# A minibinder against a Janthinobacterium TonB C-terminal domain-containing protein

The binder covers a run of strands and a neighbouring proline-rich loop on its target, a TonB C-terminal domain-containing protein from Janthinobacterium. This surface is largely hydrophobic, with charged residues around it, and the 63-residue binder meets it with two helices and a trailing loop. All structures and binding effects here are computed rather than measured.

Target sequence: MPYRLSPSSAGSLLATNCLAILLAGCHTATPAPLSTPAVRVPASMPAGCTPPAWPLGEKRRGAQGRVTLHFTVEADGKVSAAAVIRSSGYPALDEAARDALARCTFQPETLDGKPVASKVIMPYQWINE

Starting binder: QEEEYEYTEEELERREERFFRQVREAWREYRRRNPDSDMDYNEFLFYFMRRNGGVPFRLRRRQ

Structure prediction before any mutation:
């Protein structure tokens, strides 16, 4: 871990050890910053997903609108929880988008290259033409 | 290691509006350039999200 070595390599031999371990004063003077920030790549759109299908009758009656979804995406890219956090005003449209998108396998978020669980906001819009 | 994201409802709405405006602009351009395509808007939205780094953005839990 390179960040562990940064402070020691600099003034190394200096009273680095100022006995910070045992002296409260040295404890407060420890300037050991985390030198290397973690690299985080957010979750992203699934590769093998199909679009939500229009629910029967809703297109004909002119239903449309935006739905905002909240997903928990696991480290394997699967959606383990799915919720509608803003409705389109048409429950059938909300549920169709939620269910179809929740079946997708996302590219999961990674932290220093390791997949991790994350939370994702997924806006979707139904346009009736 | 925990990851926390936070948006107010108003910030979320503004970001969504900006995003869908971009999708609609790209959709109009696509139709203009591809008049014989059978792709509908919902299919295009998926295509757009895949090519442009996706739509998902993280929520931070409020402290």
């Amino acid at each position: 871990m390179p960040y562990r070595l940064s402070p020691s390599s600099a003034g190394s031999l200096l009273a680095t050890n100022c006995l910070a371990i045992l002296l409260a004063g040295c404890h407060t003077a420890t300037p050991a910053p985390l030198s290397t920030p973690a690299v985080r790549v957010p979750a992203s759109m699934p590769a093998g997903c199909t679009p939500p299908a229009w629910p029967l009758g809703e297109k004909r009656r002119g239903a449309q609108g935006r739905v905002t979804l909240h997903f928990t995406v696991e480290a394997d890219g699967k959606v383990s929880a799915a919720a509608v956090i803003r409705s389109s005003g048409y429950p059938a449209l909300d549920e169709a988008a939620r269910d179809a998108l929740a079946r997708c396998t996302f590219q999961p978020e990674t932290l220093d290259g390791k997949p991790v669980a994350s939370k994702v906001i997924m806006p979707y819009q139904w346009i009736n033409e | 290691q925990e990851e926390e994201y936070e948006y107010t409802e108003e910030e979320l709405e503004r970001r969504e509006e900006r995003f869908f405006r971009q999708v609609r602009e790209a959709w109009r351009e696509y139709r203009r350039r591809n008049p014989d395509s059978d792709m509908d808007y919902n299919e295009f939205l998926f295509y757009f999200m895949r090519r442009n780094g996706g739509v998902p953005f993280r929520l931070r839990r409020r402290q």

Each trial mutates the parent, meaning the best design so far.

## Trial 1

The Y41F, R50Q, F57E variant is predicted to lose affinity, so the starting design remains the parent. In helix 2, Phe41 lacks the tyrosine's hydrogen bond to target Gln125, while Gln50 trades contact with target Ala47 for a bond to the Pro46 backbone. In the trailing loop, Glu57 gives up the phenylalanine's packing against target Ile121 and Pro123. Any of these could contribute.

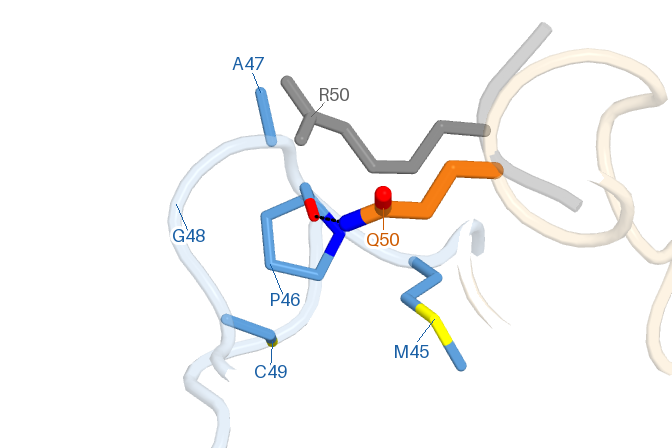
R50Q beside target Met45 to Cys49, with the old side chain gray, the new one orange and target residues blue. Here and below, any dashes link polar atoms that lie close in one sampled model; only those that persist from model to model count as bonds in the text.

## Trial 2

The binder bearing E13W, E17Q and F20S is modelled to engage the target far less tightly than the parent, and cannot be placed reliably. In the parent's helix 1, Glu13 only grazes target Arg86, but Glu17 pairs with target Arg66 and Phe20 rests against target Arg66, Pro123, Tyr124 and Gln125. Removing that charge and ring plausibly explains the loss.

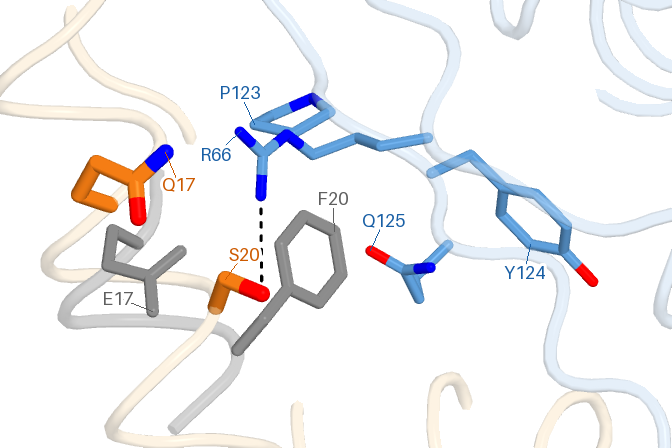
F20S and E17Q with target Arg66, Pro123, Tyr124 and Gln125.

## Trial 3

When N42P is introduced into the parent, predicted binding improves greatly, and the mutation is carried forward. Pro42 keeps the asparagine's contacts with target Tyr124 and Trp126, adds Trp54, and hydrogen-bonds through its backbone to Tyr124. Nearby, binder Asp40 gains a salt bridge to target Lys59. Proline suits the first turn of a helix and packs well against aromatic rings, and both properties probably help here at the start of helix 2.

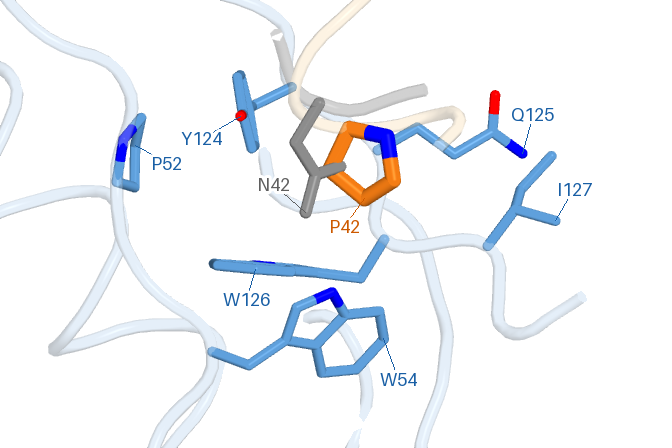
N42P among target Pro52, Trp54, Tyr124 and Trp126.

## Trial 4

Given M49T, R50T and F57I, we would expect essentially unaltered binding, and the parent stays. Thr49 scarcely reaches target Met45 and Met122, which the methionine packs against, and Thr50 loses the arginine's bonds to the target backbone at Ala47 and Cys49. Ile57 preserves the hydrophobic contact with target Ile121 and Pro123. A new bond from binder Arg61 to the target's Ala117 backbone may offset the losses.

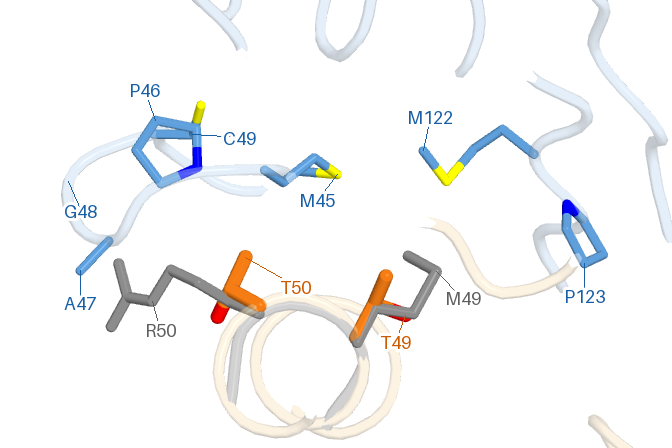
R50T and M49T near target Met45, Ala47, Cys49 and Met122.

## Trial 5

Engineered into the parent, Y7T, Y41Q and L45N tighten predicted binding, and all three are kept. The binder shifts, and loop residue 7 lets go of target Ile121. Gln41 bonds to the target backbone at Gln125 and Ile127, where the tyrosine bonds only to Gln125. Asn45 keeps the leucine's packing on target Tyr124 while adding hydrogen bonds to that residue and the Gln125 backbone. Amides are good partners for exposed backbone, which may explain the gain, though no mutation is tested alone.

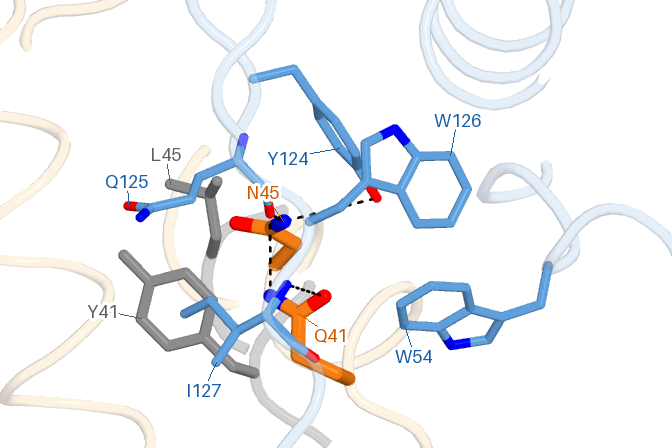
Y41Q and L45N alongside target Trp54 and Tyr124 to Ile127.

## Trial 6

The E13Q variant is predicted to keep roughly the parent's affinity and is not adopted. Glu13 in helix 1 has no lasting contact, and Gln13 merely brushes target Arg86, so this charge seems to matter little.

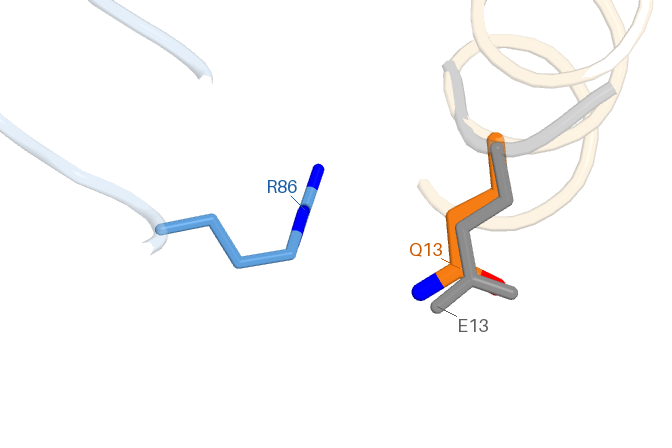
E13Q near target Arg86.

## Trial 7

The binder bearing P56K is expected to engage the target far less tightly, and has no dependable pose. In the parent's trailing loop, Pro56 nestles among target Ala43, Ser44, Phe106, Val120 and Met122. A long, charged lysine probably fits this mostly nonpolar pocket poorly, and it also removes proline's restraint on the loop.

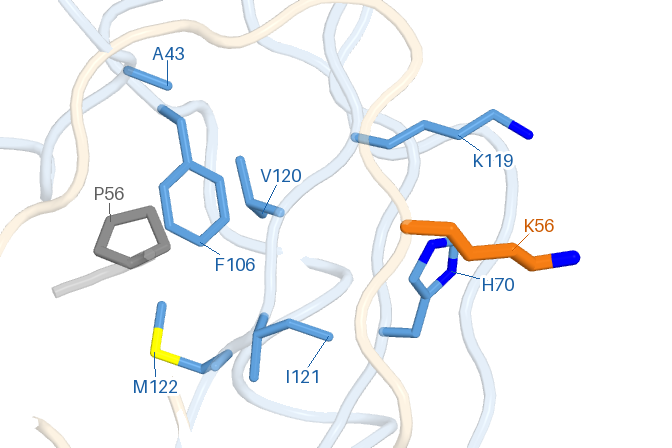
P56K laid onto the parent's pose, with target Ala43, Phe106, Val120 and Met122.

## Trial 8

When F57E alone is introduced, computed binding declines sharply. Binder Phe57 packs against target Ile121 and Pro123 and pairs backbone to backbone with Ile121. Glu57 pairs with target Lys119 instead and hydrogen-bonds to His70, while binder Met49 and Val55 lose contacts along the same strand. The new polar bond apparently cannot replace the hydrophobic packing, which isoleucine retains in trial 4.

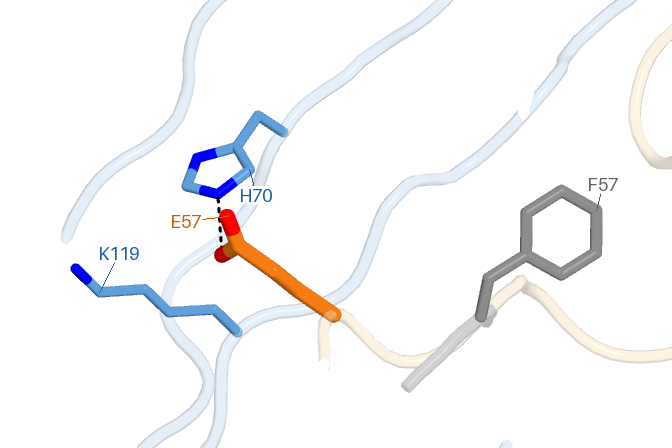
F57E with target His70 and Lys119, the parent laid onto the new pose.

## Trial 9

Given E16M, we would expect greatly diminished binding, and no convincing complex emerges. From helix 1, Glu16 hydrogen-bonds to target Thr68 and forms a salt bridge with Arg86. Methionine has similar reach but no carboxylate, which suggests that these polar interactions anchor the helix.

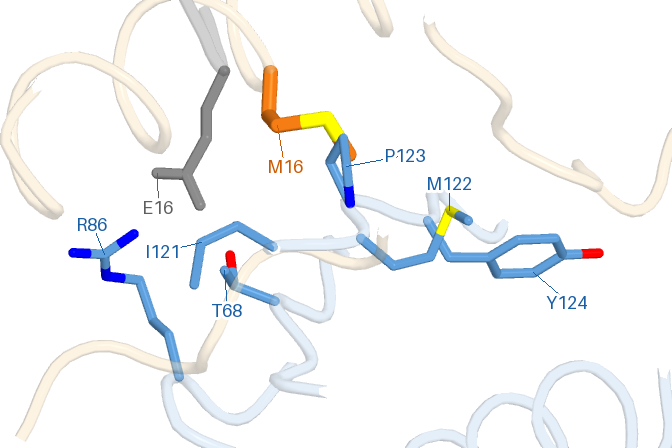
E16M laid onto the parent's pose, near target Thr68, Arg86 and Pro123.

## Trial 10

Engineered into the parent, R31H roughly preserves predicted binding and is not carried forward. Arg31 in helix 1 forms a salt bridge with target Glu129, whereas His31 offers a hydrogen bond and keeps the packing. Either polar partner appears adequate for this terminal residue.

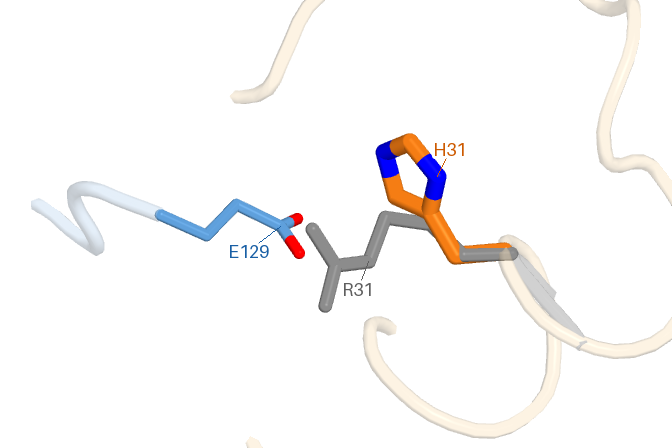
R31H beside target Glu129.

## Trial 11

The P56L variant is predicted to lose a great deal of affinity, and its placement is uncertain. Leucine is hydrophobic, like the pocket around target Phe106, Val120 and Met122, so lysine's charge is unlikely to be the whole story in trial 7. Both results point to proline's compact shape or its constrained backbone.

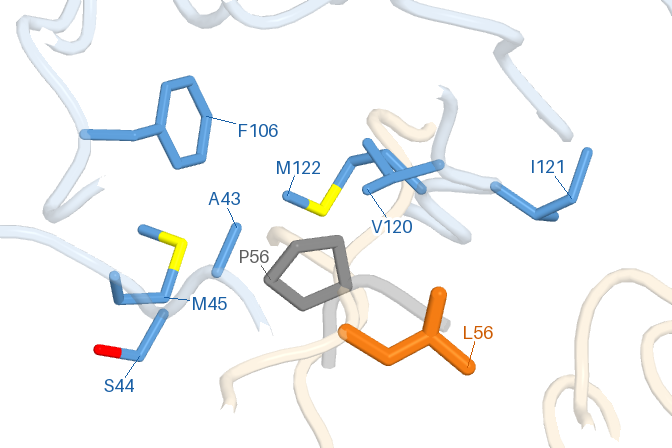
P56L laid onto the parent's pose, among target Ala43, Phe106, Val120 and Met122.

## Trial 12

The binder bearing Q41F is modelled to engage the target less tightly than the parent. Phe41 lies against target Gln125, Trp126 and Ile127 but cannot make the glutamine's bonds to the backbone, and binder Asn45 loses its hold on target Tyr124. Extra packing seems a poor exchange for these hydrogen bonds.

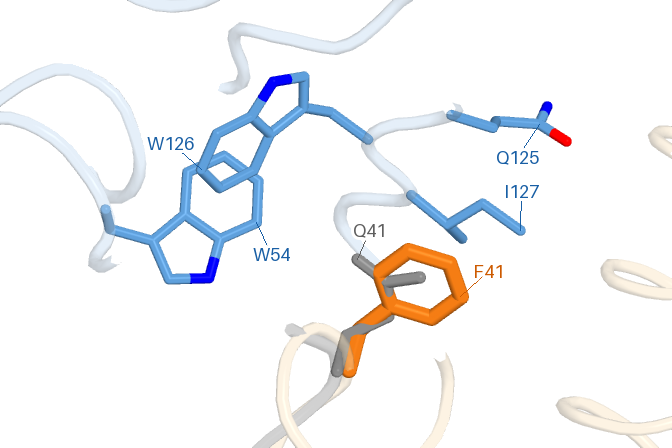
Q41F with target Trp54, Gln125, Trp126 and Ile127.

## Trial 13

When E3N, E16M and V55F are introduced together, predicted binding falls steeply, leaving no reliable pose. Binder Glu3 has no stable contact, while Val55 in the trailing loop sits against target Met45, Met122 and Pro123. E16M is already very damaging alone, so we learn little about the other two mutations.

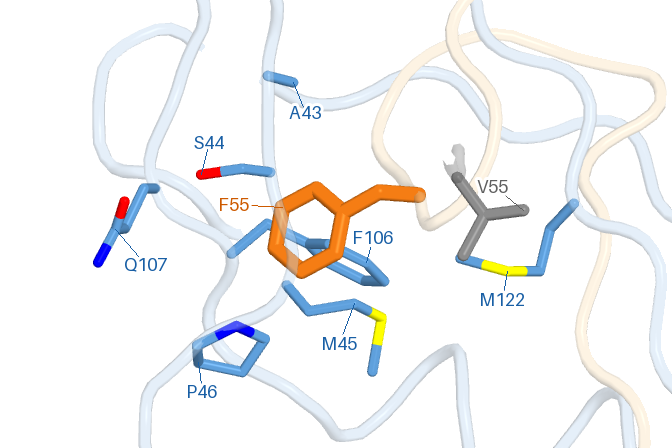
V55F laid onto the parent's pose, near target Met45, Phe106 and Met122.

## Trial 14

Given E16Q, F20W and D40F, we would expect much weaker binding, and the binder cannot be positioned with confidence. The mutations remove the charges that pair binder Glu16 with target Arg86 and binder Asp40 with target Lys59, and enlarge the ring facing target Arg66 and Pro123. Their effects cannot be separated.

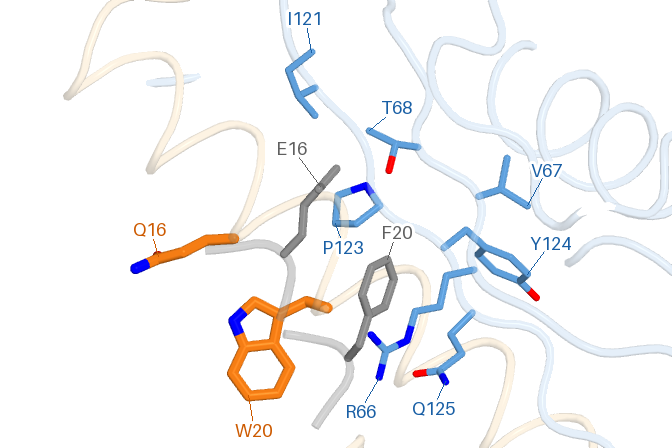
F20W and E16Q laid onto the parent's pose, with target Arg66, Thr68 and Pro123.

## Trial 15

Engineered into the parent, F46H loosens predicted binding. From helix 2, Phe46 packs against target Cys49 to Pro52, Leu101, Cys104 and Tyr124. His46 gains a bond to the target's Cys49 backbone and touches Met45, but no longer reaches Thr50, Leu101 or Cys104. The smaller, more polar ring probably fills this hydrophobic site less well.

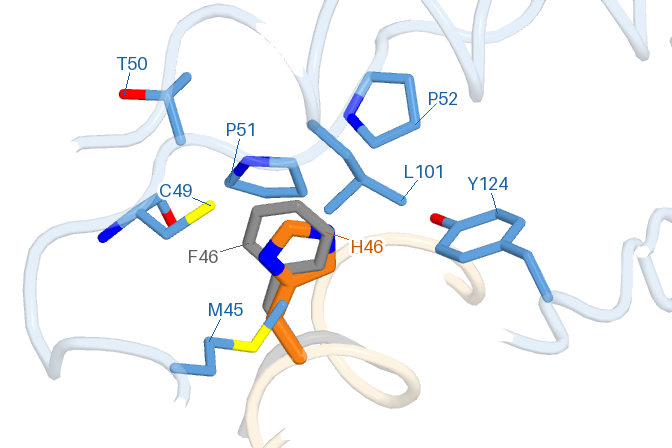
F46H among target Cys49, Pro51, Pro52, Leu101 and Tyr124.

## Trial 16

The E16F variant is predicted to lose affinity heavily, with no trustworthy pose. Like methionine, phenylalanine cannot reproduce the glutamate's bonds to target Thr68 and Arg86, which strengthens the case for a carboxylate here.

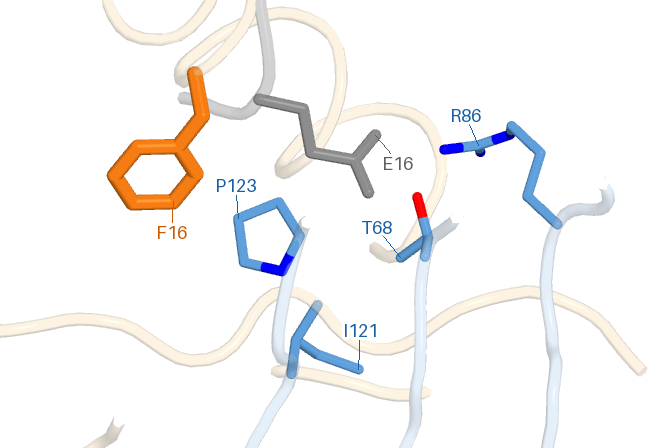
E16F laid onto the parent's pose, with target Thr68, Arg86, Ile121 and Pro123.

## What this target wants from a binder

The best design comes from trial 5. It carries Y7T, Y41Q, N42P and L45N and is predicted to bind far better than the starting binder.

Final binder: QEEEYETTEEELERREERFFRQVREAWREYRRRNPDSDMDQPEFNFYFMRRNGGVPFRLRRRQ

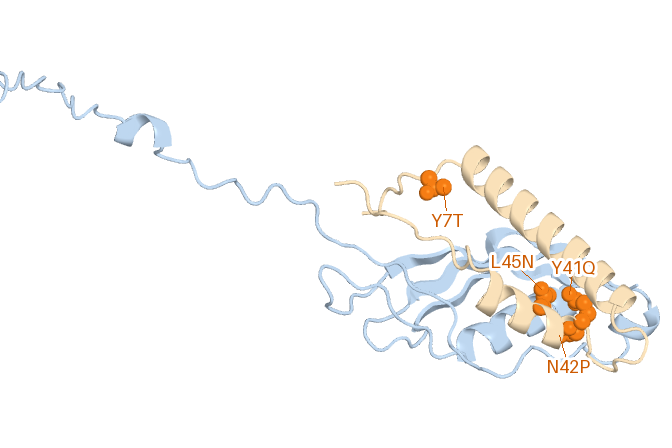
The whole final complex, with the target pale blue, the binder pale orange and the side chains changed by Y7T, Y41Q, N42P and L45N as orange spheres.

In helix 2, the predictions favor proline at position 42 against target Trp54 and Trp126, and phenylalanine at 46 in the hydrophobic site by target Leu101. They also favor amides at 41 and 45 that bond to the target backbone around Gln125, although only position 41 is probed alone.

In helix 1, they favor glutamate at 16, facing target Thr68 and Arg86. Binder Phe20 packs broadly and may matter too, but it is only changed alongside other residues. In the trailing loop, they favor Pro56 in the pocket by target Phe106, and a hydrophobic residue at 57 over target Ile121 and Pro123.

Binder positions 13 and 31 tolerate the polar replacements tried. The predictions argue against hydrophobic residues at 16, phenylalanine at 41, histidine at 46, lysine or leucine at 56, and glutamate at 57.